The starting design was a nanobody of 112 residues, modelled against the dihydrolipoyllysine-residue acetyltransferase component of a bacterial pyruvate dehydrogenase complex.

Starting nanobody: EVQLVESGGGLVQAGGSLRLSCVASGITELLEILAWYRQPPGNERDWVATIVLSYPLYADSVKGRFTVSRDNAKNTLYLQMNSLEPEDTATYYCWDQDNNIWGQGTLVTVSS

Target: MDFAKFGPIETKPLSRIQKISGANLSRNWVMIPHVTFNDECDITELEDFRKTVGKEWEKSGLKISPLAFIIKAAAEALKAFPTFNSSLDGDNLVLKQYYHIGFAADTPNGLVVPVIKDADKKGLRQIAQELTDLSKLAREGKLKPTDMQGATFTISSLGGIGGTSFTPIVNAPEVAILGVCKSQIKPVWNGKEFAPRLMCPLSLSFDHRVIDGAAAARFTVHLGKLLSDVRRLIL

The predicted pose of the binder on its target:
Amino acid sequence: MDFAKFGPIETKPLSRIQKISGANLSRNWVMIPHVTFNDECDITELEDFRKTVGKEWEKSGLKISPLAFIIKAAAEALKAFPTFNSSLDGDNLVLKQYYHIGFAADTPNGLVVPVIKDADKKGLRQIAQELTDLSKLAREGKLKPTDMQGATFTISSLGGIGGTSFTPIVNAPEVAILGVCKSQIKPVWNGKEFAPRLMCPLSLSFDHRVIDGAAAARFTVHLGKLLSDVRRLIL
Amino acid sequence: EVQLVESGGGLVQAGGSLRLSCVASGITELLEILAWYRQPPGNERDWVATIVLSYPLYADSVKGRFTVSRDNAKNTLYLQMNSLEPEDTATYYCWDQDNNIWGQGTLVTVSS
């Protein structure tokens, strides 16, 4: 297409990350029959815990984001729902017995997905530290290939931007990806009055060849329950 | 080597109060996550309360009656137990989650 015949143009080369990411996203979108299930969960208590403990941990140089809790909760939910921690390999479904959680990060040069390995065996403090370290490496362009390999499940968080839902693209060979949008305080009826509750939107995209809608709903509801009760994530 | 020593257990009538203490020694760094567990006679240990730095968490069975707190200057974890019931009868253990170290326990008996 000769775009110049319609008006002035400027040509800018894509970065290496943009080229690789674009090819992967196109293949994943075409090859995977995507469905997205949307829900929200009450993270009012989780946020109170995070702010209180985060102030104290900040004195020792550790910052805790909401994403650290979501990673911990995802690792626990995957144990209860093994099909979400799987991959198709020809005629076989590979059920993974390890829990490596990737988190998608948009950078100026494209999409990267650092991986927190063995997230099920790590406490919240360790997950928060690794999340911080990997995020810094991602911004600096210093991630090693091994830092971005082996994820069994991926989380894509847009909580700092906005939105109520989106349809994240599954990162093959995984079978599901969790989208997280901006949490907002909403009036929620508690049987007596409307109370302010901090509600976190969740968007689960999945490979419908492996996961049906009822299973996706049960997984997402379970994940929300884990995020709504901080005791389940600490103990 | 970290060591935990519980004290303050005893016999109390239903409706009464006790305050348990757990003194930590051999510490090189601040213990961040400390917990109380209890083992009723003939049963497994049950979680009672945990404190993460200054943030308390409680089992539903004790919420509103028990208060966990800590004094970092004394390296001491406390459990204030009010409105005690016979079902609270157990050996109470202090647990250092950071190092996976248990105390020897203190017996609490609640009589009707």

Numbering runs sequentially along each chain, without an antibody scheme. Every structure here, like every gain, loss or tie, is a computational estimate rather than a measurement.

The nanobody sat against a mostly helical surface, chiefly through CDR2. Its V52, L53 and Y55 lay along the target's stretch from D48 to W57, while its W47, L57 and Y58 met the target's C-terminal end, around R231, I234 and L235. Salt bridges joined binder E32 to target R125 and binder D60 to target R231, which also had the like-charged binder K63 nearby. Each round was compared with the incumbent, the best design up to that point.

## Round 1: Y55R

Binder Y55, in CDR2, hydrogen-bonded to target D48 and packed against D48, F49, T52 and V53. The predicted affinity of the Y55R variant came out far behind the incumbent's, and the swap was dropped.

The model could not place the variant reliably. Arginine might seem a natural partner for D48, but a flexible, charged chain probably cannot replace a broad ring lying on a partly nonpolar surface.

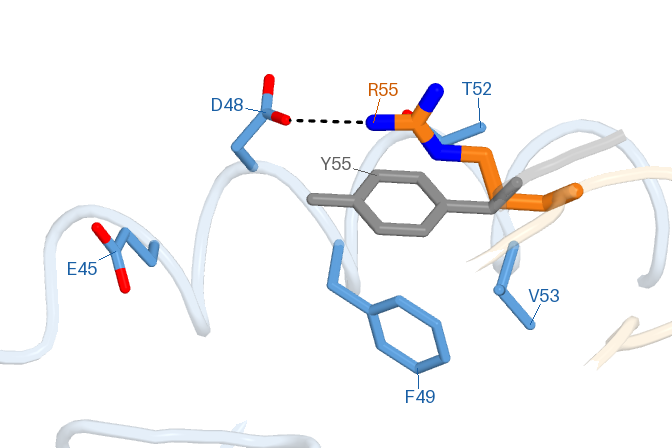
Y55R beside target D48, F49, T52 and V53, with the old side chain gray, the new one orange and target residues blue. Throughout, dashed lines are the polar contacts of just the one model drawn; the text counts only contacts that most of the models share.

## Round 2: E32M and Y58Q

Binder E32, in CDR1, formed the salt bridge with target R125, and binder Y58 made a backbone hydrogen bond to target R231. Predicted binding after E32M and Y58Q was greatly reduced, so neither was kept.

M32 rested against target W57 and R125, and Q58 preserved the backbone bond. The lost charge pair is the visible suspect, although removing the tyrosine ring may also have mattered.

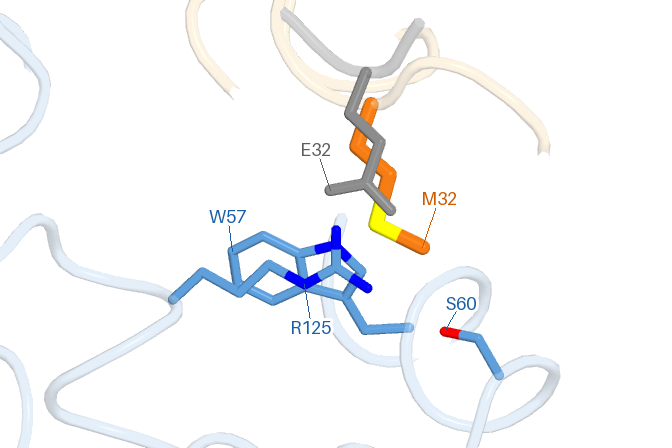
E32M with target W57 and R125.

## Round 3: L30P and L57R

Binder L30, in CDR1, had no lasting target contact, whereas binder L57 packed against target R231 and I234. Together, the swaps sharply diminished computed binding, and the incumbent stayed.

No dependable pose emerged. R57 would bring positive charge up against target R231, and proline could distort CDR1, so either might be responsible.

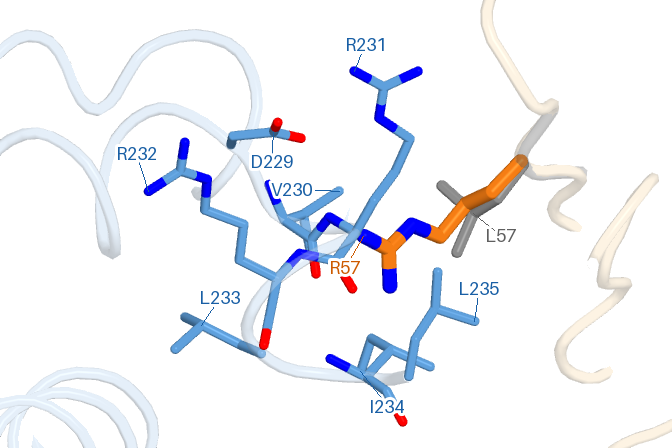
L57R overlaid on the incumbent's pose, near target V230, R231, I234 and L235.

## Round 4: L53M and A59G

Binder L53 lay against target E56 and W57, and binder A59 only grazed target R231. The variant's predicted affinity came out about even with the incumbent's, and it was not adopted.

M53 and G59 touched the same partners as before, while binder Q97 gained a hydrogen bond to the backbone of target I234. Methionine seemed a fair substitute for leucine, and the extra bond brought no evident net benefit.

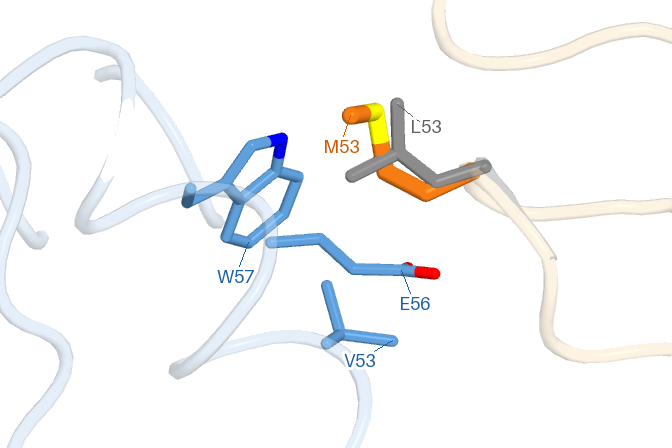
L53M with target V53, E56 and W57.

## Round 5: Y55K and A59T

These swaps replaced the binder tyrosine lying on target D48, F49, T52 and V53, and the alanine at the edge of target R231. Modelled binding after Y55K and A59T was much reduced, and both were discarded.

The complex had no trustworthy arrangement. A59T was not tested alone, but the resemblance to Y55R suggests that a positive charge again failed to make up for the ring.

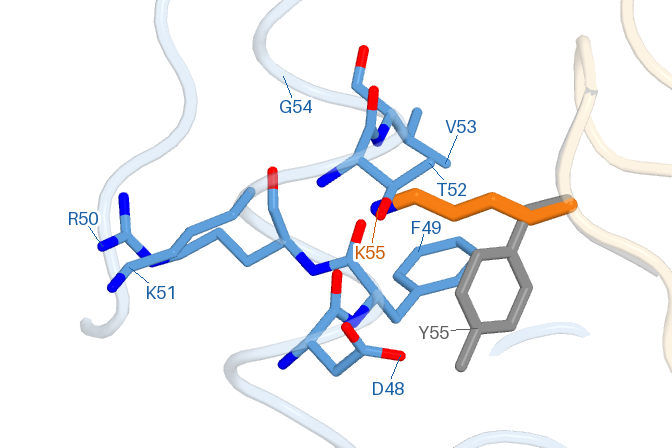
Y55K superimposed on the incumbent's pose, beside target D48, F49, T52 and V53.

## Round 6: L57E and N100S

Binder L57 sat on target R231 and I234, while binder N100, in CDR3, made no steady contact. The pair greatly diminished predicted binding and was set aside.

Again the pose was uncertain. Glutamate could in principle pair with R231, but the leucine's role was probably nonpolar packing against I234 and the arginine's aliphatic stem, which neither charge would do well.

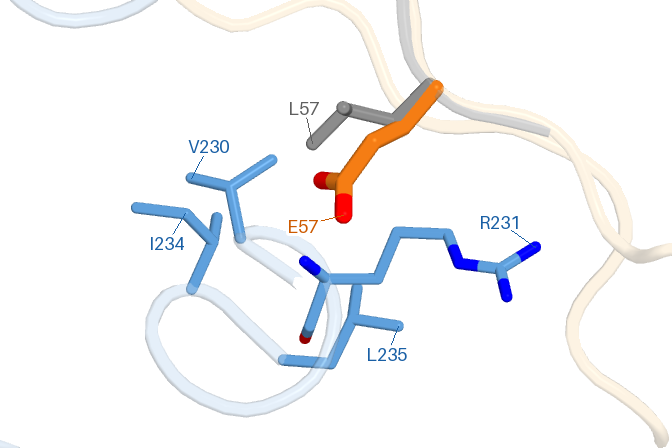
L57E overlaid on the incumbent's pose, with target V230, R231, I234 and L235.

## Round 7: Y55H

Histidine took the place of the binder tyrosine that bonded to target D48 and covered its neighbors. The computed affinity of Y55H came out behind, and the incumbent stood.

H55 still packed on target F49 and T52 but lost D48 and V53. The setback was milder than with arginine or lysine, suggesting that a flat ring does part of the job, while tyrosine's reach and hydroxyl do the rest.

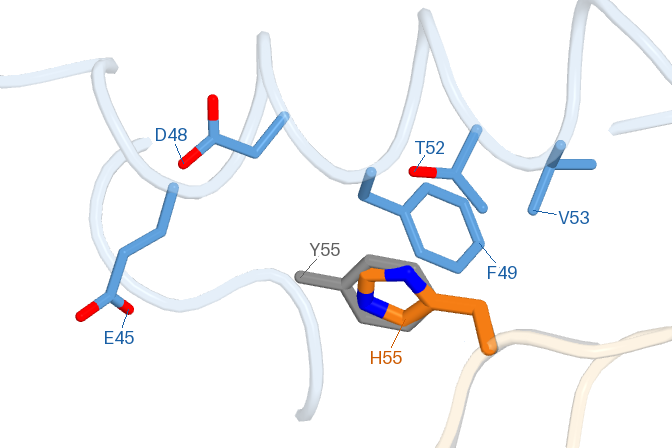
Y55H with target D48, F49, T52 and V53.

## Round 8: L57Y

This swap altered only binder L57, the residue against target R231 and I234. Predicted binding after L57Y was greatly reduced, so leucine remained.

No convincing pose was found. The result could be assigned to position 57 alone, where tyrosine's bulk, its polar tip or both probably fitted poorly.

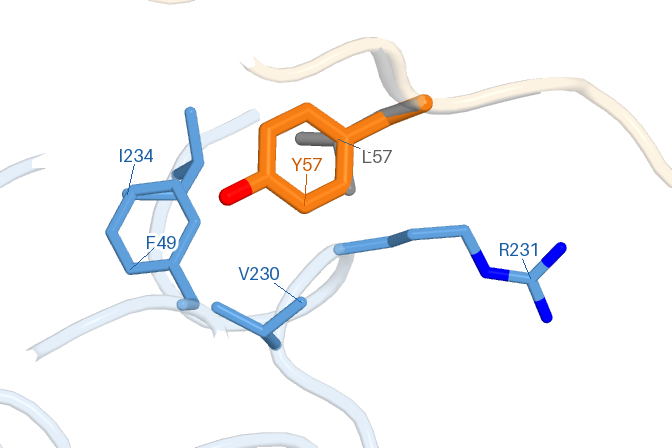
L57Y superimposed on the incumbent's pose, near target F49, V230, R231 and I234.

## Round 9: Q97K

Binder Q97, in CDR3, only brushed target I234. Modelled binding was enhanced by Q97K, and this variant became the incumbent.

K97 lightly touched target I234 and L235, and binder T50 now packed on L235. Such faint contacts do not fully explain the gain, though the nanobody may have settled closer to the target's tail.

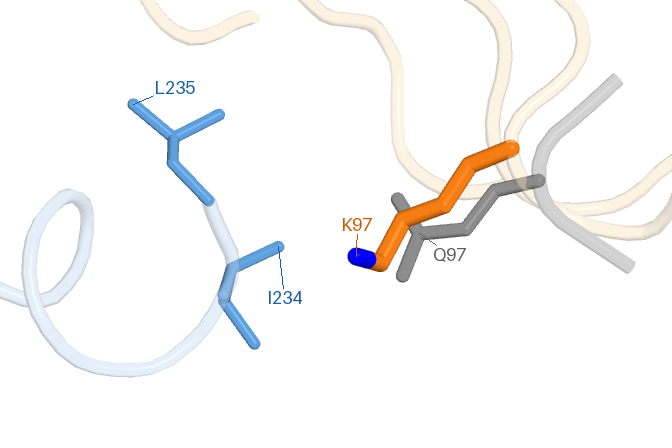
Q97K with target I234 and L235.

## Round 10: T50L and N100S

Binder T50, in CDR2, rested on target L235, and binder N100 still had no regular partner. The variant's predicted affinity came out ahead, and both swaps were carried forward.

L50 packed on both I234 and L235 of the target, while S100 made no steady contact. Binder I33 also reached target I234, and binder L57 traded that residue for target V230. Leucine suits this greasy patch better than a small polar threonine, a plausible explanation, although the swaps were not separated.

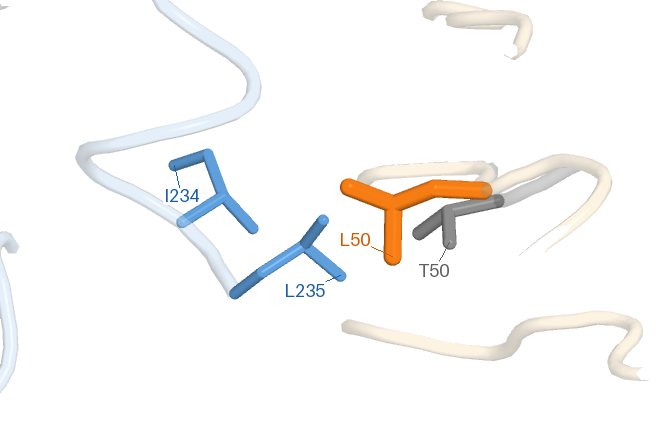
T50L with target I234 and L235.

## Round 11: E32L

In the incumbent, binder E32 hydrogen-bonded to target W57 as well as pairing with target R125. Computed binding after E32L was reduced, and the swap was rejected.

L32 made only glancing contact with either residue. Binder S54 gained a backbone hydrogen bond to target E56, apparently too little compensation. As with methionine earlier, a nonpolar side chain could not supply the carboxylate's interactions.

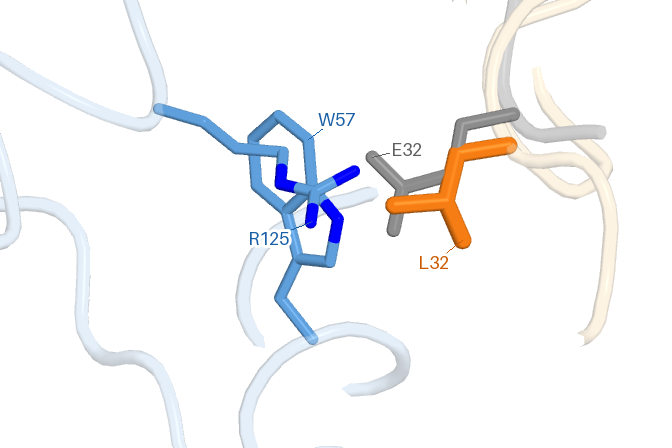
E32L with target W57 and R125.

## Round 12: L53I and L57F

Binder L53 packed on target E56 and W57, and binder L57 now lay on target V230 and R231. The two swaps diminished predicted binding, and neither was retained.

I53 kept the same partners, and F57 added target F49 and I234. However, binder D60 lost its salt bridge to target R231, and binder K63 was no longer near that arginine either. The larger ring may have displaced R231, though I53 could share the blame. Touching more residues did not ensure a better prediction.

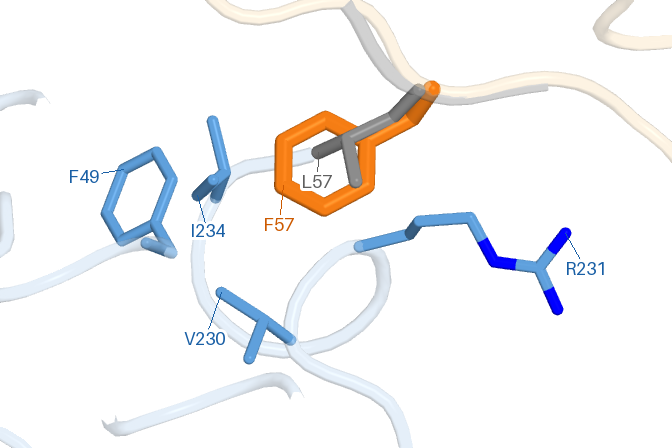
L57F with target F49, V230, R231 and I234.

## Round 13: L53A and D98E

Binder L53 still lay on target E56 and W57, while binder D98, in CDR3, had no stable contact. The variant's predicted affinity came out ahead, making it the new incumbent with both swaps.

A53 kept the leucine's partners, and E98 formed a salt bridge with target R125. Binder E32 gave up its own bridge to R125 and packed on target W57, as did binder V52. Binder S54 gained a backbone hydrogen bond to target E56, while binder I33 lost target I234. Alanine may have let CDR2 move closer, and glutamate's extra methylene probably brought R125 within reach, but their contributions could not be separated.

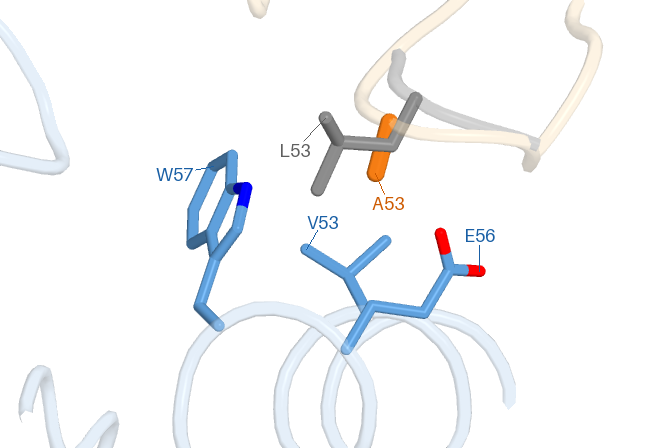
L53A with target V53, E56 and W57.

## Round 14: L50Y and Y55S

Binder L50 covered target I234 and L235, and binder Y55 retained its hold on target D48, F49, T52 and V53. Predicted binding after L50Y and Y55S was greatly reduced, and the incumbent was kept.

The variant had no reliable pose. Serine removed the ring, as in earlier setbacks at position 55, and Y50 may also have crowded the target's tail.

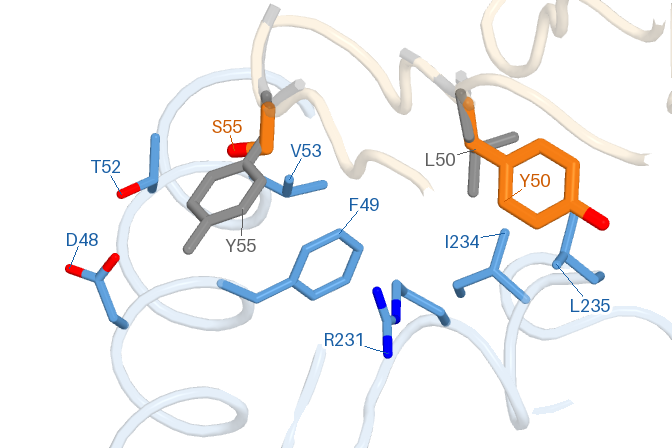
Y55S and L50Y overlaid on the incumbent's pose, with target D48, F49, T52, V53, I234 and L235.

## What the target wants

The best design came from round 13 and carried T50L, L53A, Q97K, D98E and N100S. Its interface was modelled with confidence, and its predicted binding was far better than the starting design's.

Final nanobody: EVQLVESGGGLVQAGGSLRLSCVASGITELLEILAWYRQPPGNERDWVALIVASYPLYADSVKGRFTVSRDNAKNTLYLQMNSLEPEDTATYYCWDKENSIWGQGTLVTVSS

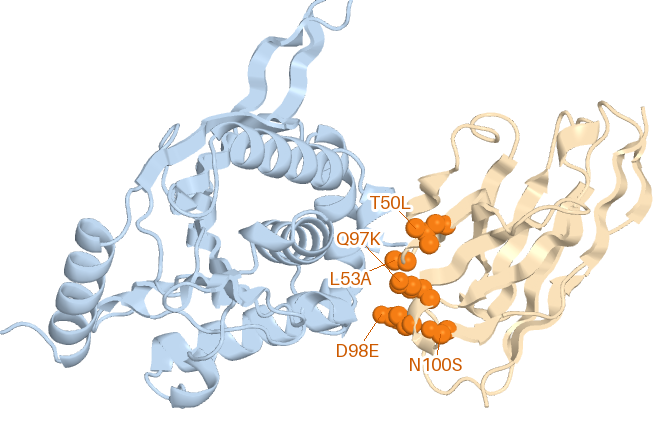
The final complex, with the target pale blue, the binder pale orange and side chains that differ from the start as orange spheres.

The predictions favor a CDR2-centered interface, with tyrosine at binder position 55 to cover target F49, T52 and V53 and bond to D48. They favor leucine at binder 57, against target F49, V230 and R231, and probably at binder 50, against target I234 and L235, with lysine nearby at binder 97. Alanine appeared sufficient at binder 53, beside target E56 and W57.

Around this core, the favored design offered acids to the target's arginines, E98 to R125 and D60 to R231, and kept its E32 hydrogen-bonded to target W57. Binder W47 and V52 added packing, though neither was varied. The predictions argue against replacing binder Y55, putting charged or aromatic residues at binder 57, or making binder 32 nonpolar.